Designing a minibinder for bacterial glucose 1-dehydrogenase

How can a helix satisfy a surface where oily side chains lie among charges and exposed backbone groups? Covering nonpolar atoms is generally favorable, but polar atoms that lose their water need new partners. This site on bacterial glucose 1-dehydrogenase, built from helices and loops, poses that problem.

The target sequence is: MSRVVLITGGARGIGRGIAEAFLRAGHRVMIADLADSGAWNYDLADRSNMDDAVAQLGNLGEIAAVPVDVTNSESCRHAVEKTRTQFGQLDVLVNNAGVVASGPISQFDEADWDRIFDVNVKGIYLMTQSALTLLSESNDAAVVNTASIAGKKGSAGLSAYCGSKFAAVGITQSLALEFAPMGIRVNALCPGIVGTAMWHDHLMAGQGEGQFRERMKTVIPLGRPQETSDMGDAAVYLATAQNVTGVALTVAGGMEMN

The starting binder, 82 residues long, is: ISRRVRRLRDPDDMRQAIKAFHHRTYALLMIISEYQDQLEGAEGSGNEEAARDARRRIREIERQLDIYDEEIKYLQRRLREQ

Predicted structure:
């Protein structure tokens, strides 16, 4: 049965790969992302990045787009309501929106710290809360939270980012237990090093190809970065596997094993 | 090559230093891919300030990765010479 999937951060990178995988699996997709100006208000929004994603993926199935700021509760409710209006239901929520910043804690900017937690953590809470009524009405509901291998093991210089991704894994476990009586499964996806076509082209165009390959072999047992399609395949599995809930699935080529 | 690395004499200390540089490389490679994704989003949305910040961070990380590569190569050569 075709399900309706709402994906935050869905216009690019991992989120677009997840959108593609769900479309190829016969599902209908709403991608939700920041507008070009950062606004979520329809009258002020410039949607060129989402329009590009819809244009590229439209041959695979039904796809639409809505602006969202996952740090704003009204924006989250609006994105869920637009999903209901467009498709009549919501079955799968993919909390994929995320931001990154790094640096030693002694010099780490508080505004960057707040932004990381607002997007990577509060955004999961606000989107899930906004979607819960529609998910509870579904016959086959799931939530997939994009975490990271940074949510499983800390690294120096990444304390805010790692903290936010550990929180995503913890929220996944707590909500999996809370939602189990409703038949809603909740899982996390933990990517490693994911290459985009633009990132590969940049590195391949420079003189660093051999150096890049050696670095990948050094840190990734399978010797290559993951692709956004690998994340898409995993997200579809987590959304479909009826006895999988509360897990944090690592898709990192062996870079992290837990 | 840093002064601390040049002063290493014990092969076990050299092997531990190589391991430490690999761990630092691991963290930087994990974060640079996240900054590349962030740059793609900022360019796609026309947020030039965020794009410039992401590009700067990527360049800083690339420079640091090159430093770690050279330190590892130096220590590996030292170990082969023993």
């Amino acid at each position: 049965m075709s399900r309706v999937v709402l994906i935050t951060g869905g216009a690019r990178g991992i989120g677009r790969g997840i959108a593609e995988a769900f479309l190829r699996a016969g599902h209908r997709v709403m991608i939700a992302d920041l507008a070009d100006s950062g606004a979520w208000n329809y009258d002020l929004a410039d949607r060129s990045n989402m329009d590009d994603a819809v244009a590229q993926l439209g041959n695979l199935g039904e796809i639409a787009a809505v602006p969202v700021d996952v740090t704003n509760s009204e924006s989250c409710r609006h994105a869920v309501e637009k999903t209901r209006t467009q498709f009549g239901q919501l079955d799968v929520l993919v909390n994929n929106a995320g931001v990154v910043a790094s640096g030693p804690i002694s010099q780490f900017d508080e505004a960057d710290w707040d932004r990381i937690f607002d997007v990577n953590v509060k955004g999961i809470y606000l989107m899930t809360q906004s979607a819960l009524t529609l998910l509870s009405e579904s016959n086959d509901a799931a939530v997939v939270n994009t975490a990271s291998i940074a949510g499983k093991k800390g690294s120096a210089g990444l304390s805010a980012y790692c903290g936010s991704k550990f929180a995503a894994v913890g929220i996944t476990q707590s909500l999996a237990l809370e939602f189990a009586p409703m038949g809603i499964r909740v899982n996390a996806l933990c990517p490693g090093i994911v290459g985009t076509a633009m990132w590969h082209d940049h590195l391949m165009a420079g003189q660093g190809e051999g150096q890049f390959r050696e670095r990948m072999k050094t840190v990734i047992p399978l010797g290559r970065p993951q692709e956004t399609s690998d994340m898409g395949d995993a997200a579809v599995y987590l959304a479909t596997a009826q006895n999988v809930t509360g897990v944090a699935l690592t898709v990192a080529g062996g870079m992290e094993m837990n | 090559i840093s002064r601390r690395v040049r002063r290493l004499r014990d092969p076990d200390d050299m092997r531990q230093a190589i391991k430490a540089f690999h761990h630092r490389t691991y963290a930087l490679l994990m974060i640079i891919s996240e900054y590349q994704d962030q740059l793609e989003g900022a360019e796609g949305s026309g947020n030039e300030e965020a794009a410039r910040d992401a590009r700067r961070r990527i360049r800083e990380i690339e420079r640091q990765l090159d430093i770690y590569d050279e330190e590892i190569k130096y220590l590996q050569r030292r170990l082969r010479e023993q």

Every structure and outcome here is a computed prediction, and none comes from a laboratory assay. The binder's second helix makes most of the starting contacts, with help from its third. Each variant is made from the parent sequence, meaning the best design so far, and compared with it. All mutations are in the binder.

1. Glu62, in helix 3, only grazes the target's His202. Is Glu62→Asn an upgrade? No, the prediction is more of a sidegrade, and the parent sequence stays. Asn62 brushes target His202, Leu203 and Gln207, while binder Ser33 gains contact with target Trp199. Neither side chain at position 62 engages firmly, which may explain why removing the charge matters little.

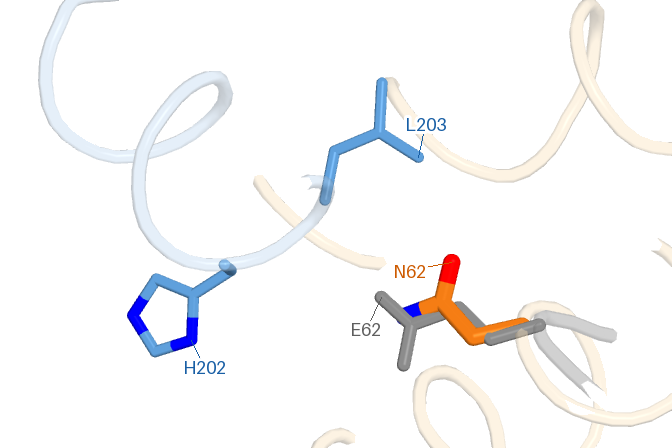
Glu62→Asn near target His202 and Leu203, with the old side chain gray, the new one orange and target residues blue. The close-ups each come from a single predicted structure, whose polar contacts are dashed; the text follows the consensus of the predictions, so the two can differ.

2. Tyr35, in helix 2, rests against target Val100 and hydrogen-bonds to the backbone of target Ser102. What's the likely effect of Tyr35→Asn? A predicted loss in binding. Asn35 hardly reaches Val100, and binder Gln38 loses its bond to that residue's backbone. A small amide probably cannot replace a ring that offers both nonpolar surface and a far-reaching hydroxyl.

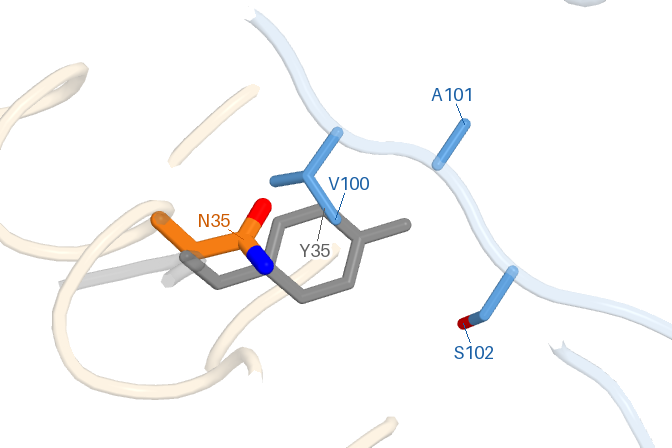
Tyr35→Asn beside target Val100, Ala101 and Ser102.

3. Gln38, a helical turn along, hydrogen-bonds to the backbone of target Val100. Does Gln38→Tyr make a better binder, a worse one or an equivalent? A worse binder, by prediction. Tyr38 finds no lasting partner, and binder Tyr35 loses its bond to target Ser102. The flexible amide seems to fit this loop's backbone better than a bulky ring does.

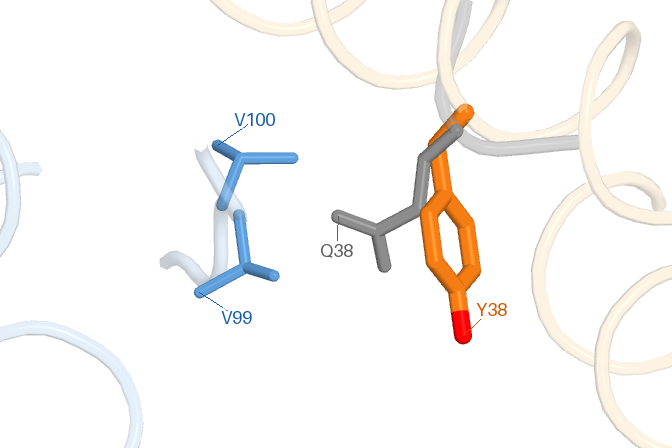
Gln38→Tyr near target Val99 and Val100.

4. Tyr26, in helix 2, lies against target Met255 and bonds to its backbone, while Glu60, in helix 3, has no persistent target contact. Is Tyr26→Ala with Glu60→Arg an upgrade? Yes, a predicted upgrade, and both mutations enter the parent sequence. Ala26 meets target Val219, and Arg60 remains unengaged. Binder Thr25, Leu29 and Asp37 gain contacts with target Val219, Ile193 and Arg12 respectively, although binder Tyr35 loses its backbone bond. The helix may settle differently, or the charge reversal may help, but neither mutation can be credited alone.

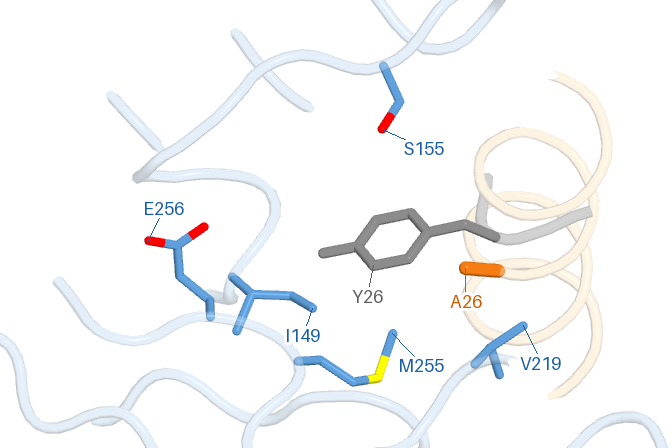
Tyr26→Ala among target Ile149, Ser155, Val219, Met255 and Glu256.

5. Leu29, in helix 2, nestles against target Ile193, Arg215 and Met216. What should we expect from Leu29→Met? No real change in predicted binding, so leucine stays. Met29 keeps the Arg215 and Met216 contacts but lets go of Ile193. One medium-sized nonpolar side chain apparently stands in for another.

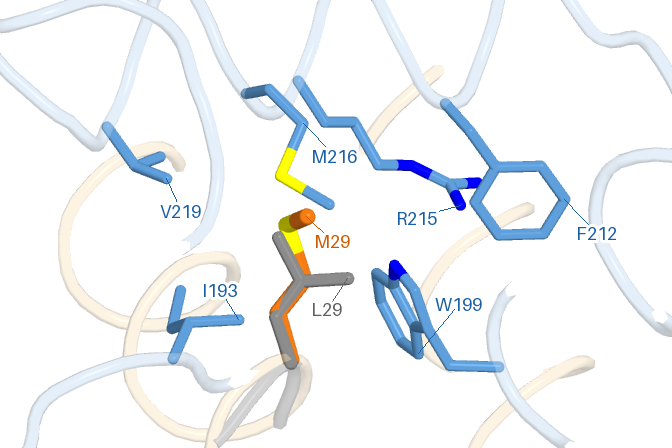
Leu29→Met among target residues including Ile193, Arg215 and Met216.

6. In helix 2, Tyr35 leans on target Val100, and Ser45 on target Asp36. Is a variant with Tyr35→Asp and Ser45→Tyr better, worse or equivalent? It is computed to be a worse binder. The binder shifts, leaving Asp35 faintly touching target Thr218 and Val219 and Tyr45 without a stable partner. The salt bridge from binder Arg57 to target Asp112 also breaks. Losing the Tyr35 ring is a plausible cause, given variant 2, though position 45 may contribute.

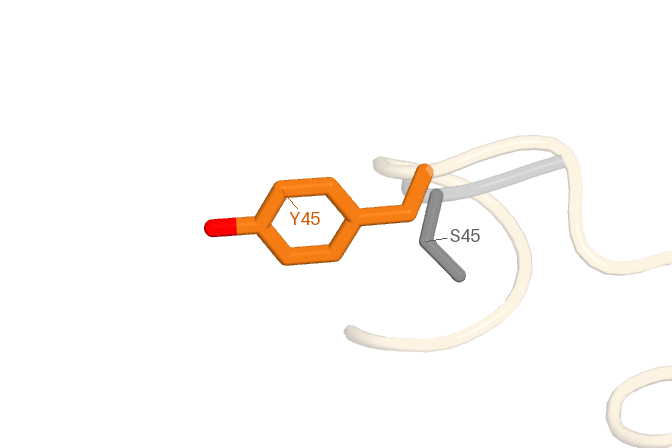
Ser45→Tyr, with the old binder laid onto the new pose and no target residue close enough to draw.

7. Gly44, in helix 2, skims target Ser48 and Asn49. Is Gly44→Gln an upgrade? No, it is modelled as a sidegrade and is not kept. Gln44 makes only glancing contact with those residues and target Asp52. There seems to be room for a side chain here, but little for glutamine to hold.

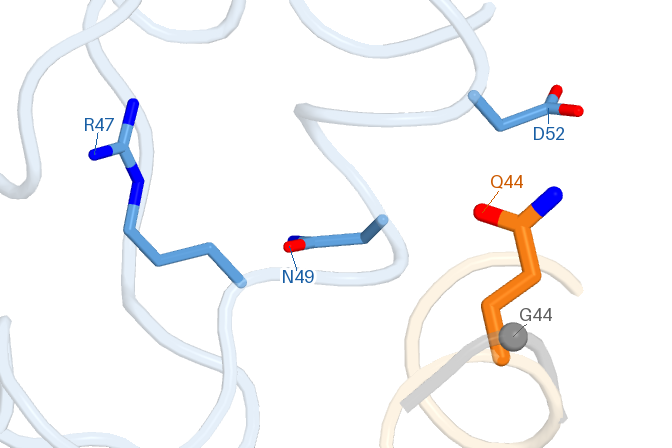
Gly44→Gln near target Arg47, Asn49 and Asp52.

8. Ser33, in helix 2, hydrogen-bonds to the backbone of target Val194 and touches target Trp199. What is Ser33→Pro likely to do? Predicted binding hardly changes, and serine stays. Pro33 sits against both residues without the hydrogen bond. Binder Tyr35 regains its bond to target Ser102, while binder Asp37 loses polar links to target Arg12 and Gly13. Proline usually strains a helix, but here the gains and losses may cancel.

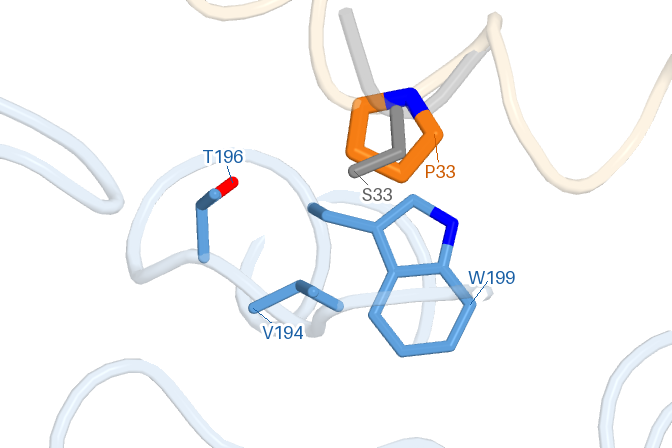
Ser33→Pro beside target Val194, Thr196 and Trp199.

9. Ile31 fits against target Val100, Leu158 and Tyr161, and its helix 2 neighbor Glu34 also touches Val100. Do Ile31→His and Glu34→Met give a better, worse or equivalent binder? A worse one, the prediction says. His31 retains only Leu158, while Met34 touches Val100 and Tyr161, and binder Arg57 loses its salt bridge. Polar histidine may suit this oily patch poorly, although its effect cannot be separated from that of replacing the glutamate.

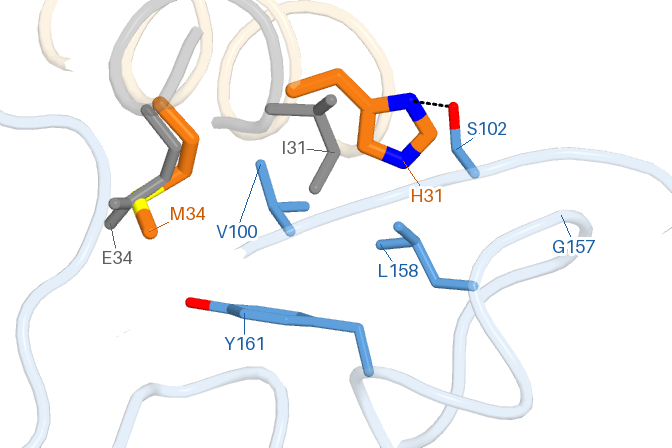
Ile31→His and Glu34→Met near target residues including Val100, Leu158 and Tyr161.

10. Leu29 contacts target Ile193, Arg215 and Met216, while Asp69, in helix 3, hydrogen-bonds to target Gln211 and pairs with the charge of Arg215. Is Leu29→Phe with Asp69→Asn an upgrade? No, it is a predicted sidegrade, and neither mutation is kept. The binder adopts a different pose, with Phe29 against target Ser102, Gly103 and Ala156 through Leu158, and Asn69 holding nothing consistently. The result therefore says little about either mutation in the original arrangement.

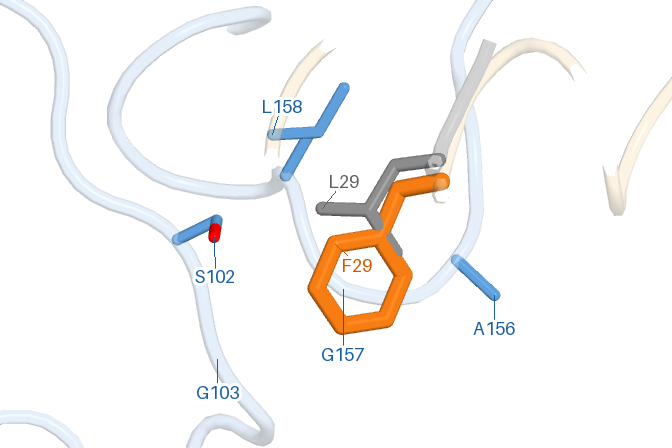
Leu29→Phe near target Ser102, Gly103, Ala156, Gly157 and Leu158, with the old binder laid onto the new pose.

11. Ala27, in helix 2, scarcely reaches target Ser155 and Leu158. What's the likely effect of Ala27→Phe? A predicted gain in binding, so Phe27 joins the parent sequence. Its ring lies against target Ile149, Ala150, Lys153, Ser155 and Leu158. Binder His23 now touches Lys153 and bonds to the backbone of target Gly154, and binder Tyr35 recovers its bond to target Ser102. The ring probably fills a largely nonpolar hollow that alanine leaves empty.

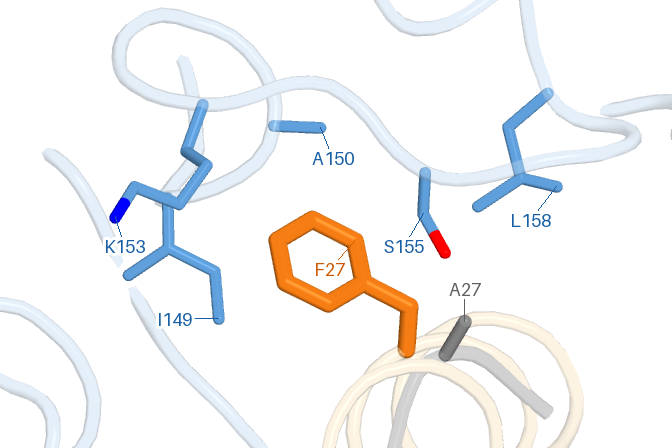
Ala27→Phe among target Ile149, Ala150, Lys153, Ser155 and Leu158.

12. Arg24, in helix 2, lightly brushes target Ser155 and Ala156. Is the Arg24→Asn variant better, worse or equivalent? It is expected to bind worse. Asn24 actually gains a hydrogen bond to Ser155, so the contacts do not explain the loss.

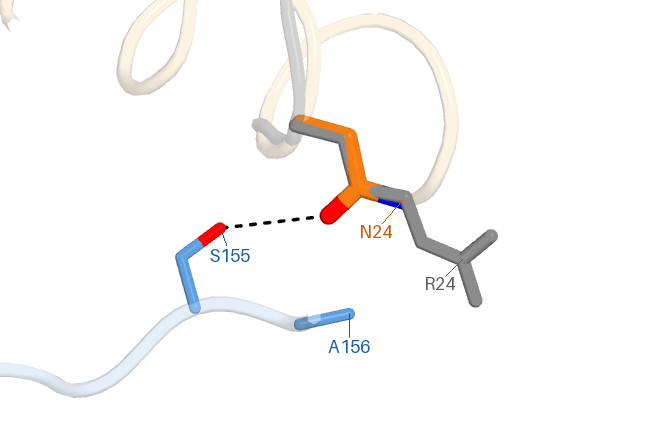
Arg24→Asn beside target Ser155 and Ala156.

13. Ile31 still rests on target Val100, Leu158 and Tyr161. Is Ile31→Val an upgrade? No, more of a sidegrade in the prediction, and isoleucine stays. Val31 keeps Val100 and Leu158. Elsewhere, binder Tyr35 and Glu62 gain hydrogen bonds, while binder Asp66 loses its salt bridge to target Arg215. A smaller branched, nonpolar side chain appears sufficient for this patch.

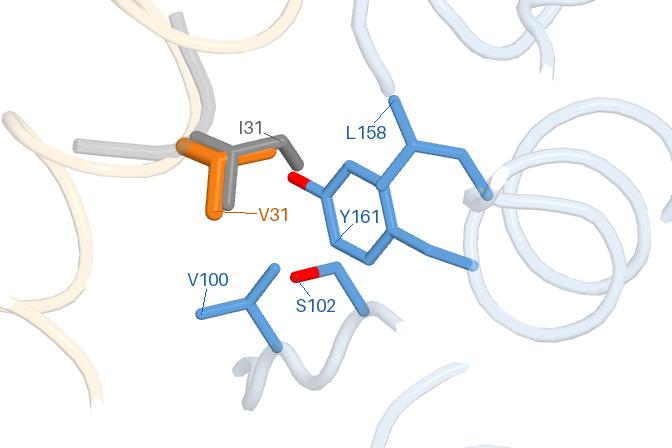
Ile31→Val near target Val100, Ser102, Leu158 and Tyr161.

14. Asp37, in helix 2, forms a salt bridge with target Arg12 and backbone hydrogen bonds involving Arg12 and neighboring Gly13. What effect should Asp37→Trp have? No real change in computed binding, so aspartate stays. Trp37 spreads over target Gly13, Thr196 and Thr228, and binder Gln36 replaces binder Glu40 as a hydrogen-bond partner of Thr196. The ring's broad surface may compensate for the lost polar links.

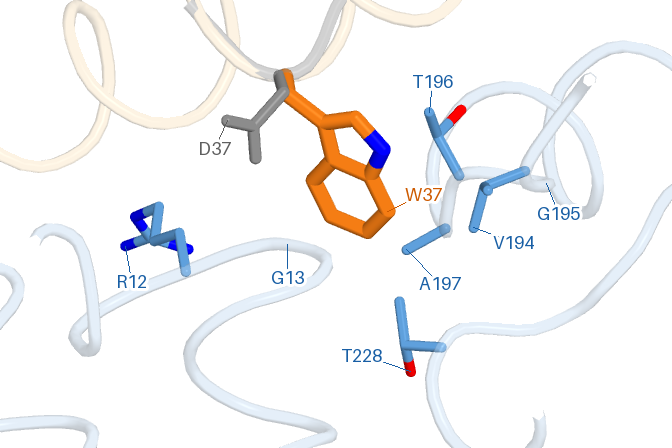
Asp37→Trp among target residues including Arg12, Gly13, Thr196 and Thr228.

15. Ala26 touches target Val219, and Arg57, in helix 3, forms a salt bridge with target Asp112. Do Ala26→Phe and Arg57→Gln make the binder better, worse or equivalent? Equivalent, as modelled, and neither is carried forward. Phe26 reaches target Ile149, Ile193, Val219 and Met255. Gln57 merely grazes target Ser102, to which binder Arg60 now bonds. Added packing might offset the lost salt bridge, so position 26 need not be small.

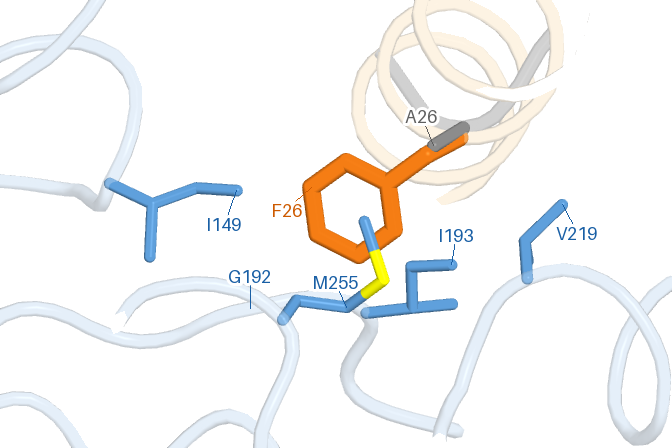
Ala26→Phe among target Ile149, Gly192, Ile193, Val219 and Met255.

16. Leu29 sits against target Ile193 and Met216, and Leu65, in helix 3, against target Arg215. Is Leu29→Ile with Leu65→Phe an upgrade? No, it is a large predicted downgrade. Ile29 touches target Ile193 and Trp199, and Phe65 touches target Leu203 and Arg215. Binder Phe27 loses target Lys153, and binder Tyr35 and Gln38 lose their existing backbone bonds, though Tyr35 finds another at target Val100. Altered branching, added bulk or both may disturb how the helices sit.

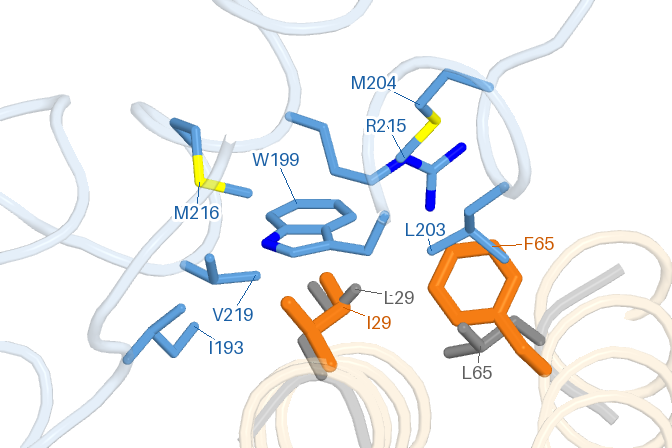
Leu29→Ile and Leu65→Phe among target residues including Ile193, Trp199, Leu203 and Arg215.

17. Gln36, in helix 2, lies against target Trp199. What's the likely effect of Gln36→Leu? A gain in predicted binding, and the mutation is kept. Leu36 contacts target Met198, Trp199 and His202. Binder Glu62 and Asp66 gain hydrogen bonds to target His202 and Gln211 respectively, while binder Glu40 and Gly41 lose theirs. Leucine probably suits the methionine and rings because it covers them without burying a polar amide.

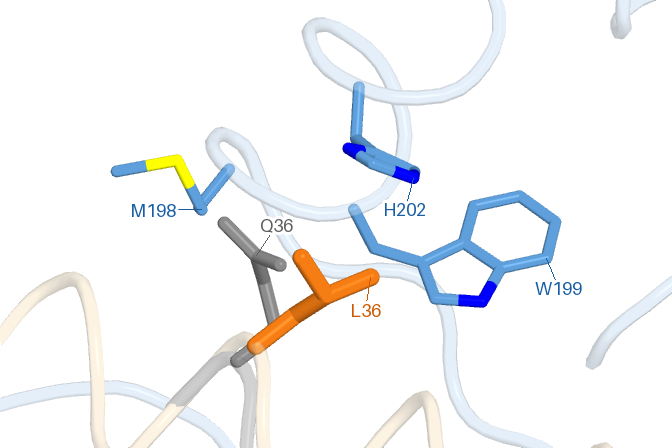
Gln36→Leu beside target Met198, Trp199 and His202.

The best design overall is variant 17, which carries Tyr26→Ala, Ala27→Phe, Gln36→Leu and Glu60→Arg. It is predicted to bind far better than the starting design, and its interface is modelled with confidence.

Its sequence is: ISRRVRRLRDPDDMRQAIKAFHHRTAFLLMIISEYLDQLEGAEGSGNEEAARDARRRIRRIERQLDIYDEEIKYLQRRLREQ

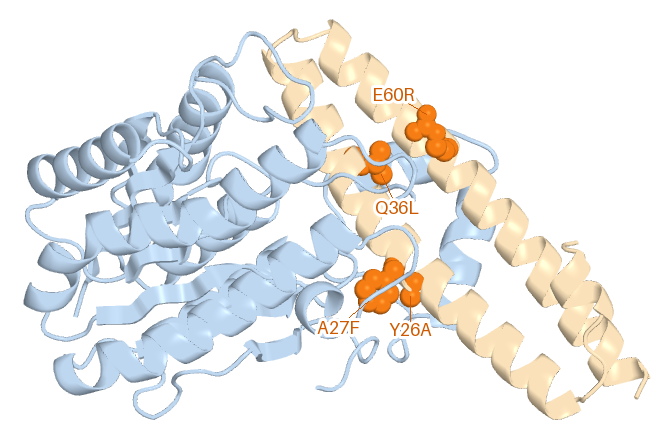
The final complex, with the target pale blue, the binder pale orange and side chains that differ from the start as orange spheres.

What, then, does this target want from a binder? The predictions favor a largely nonpolar face on helix 2. An aromatic ring at position 27 fits beside target Ile149 and Leu158, and leucine at 36 covers target Met198 and Trp199. Leucine or methionine serves at 29, and isoleucine or valine at 31. Binder Met30 adds contact with target Ile149, Ala150 and Tyr161, though no variant tests it.

The predictions also favor polar partners around that face, especially binder Tyr35 and Gln38, which bond to the target's backbone at Ser102 and Val100. On helix 3, Asp66 and Asp69 pair with target Arg215, and Arg57 with target Asp112, although no variant isolates their worth. Binder positions 33, 37, 44 and 62 tolerate the replacements tried.

The predictions argue against a small polar residue at 35, tyrosine at 38 and asparagine at 24. They also disfavor histidine at 31 combined with methionine at 34 and, most strongly, isoleucine at 29 combined with phenylalanine at 65.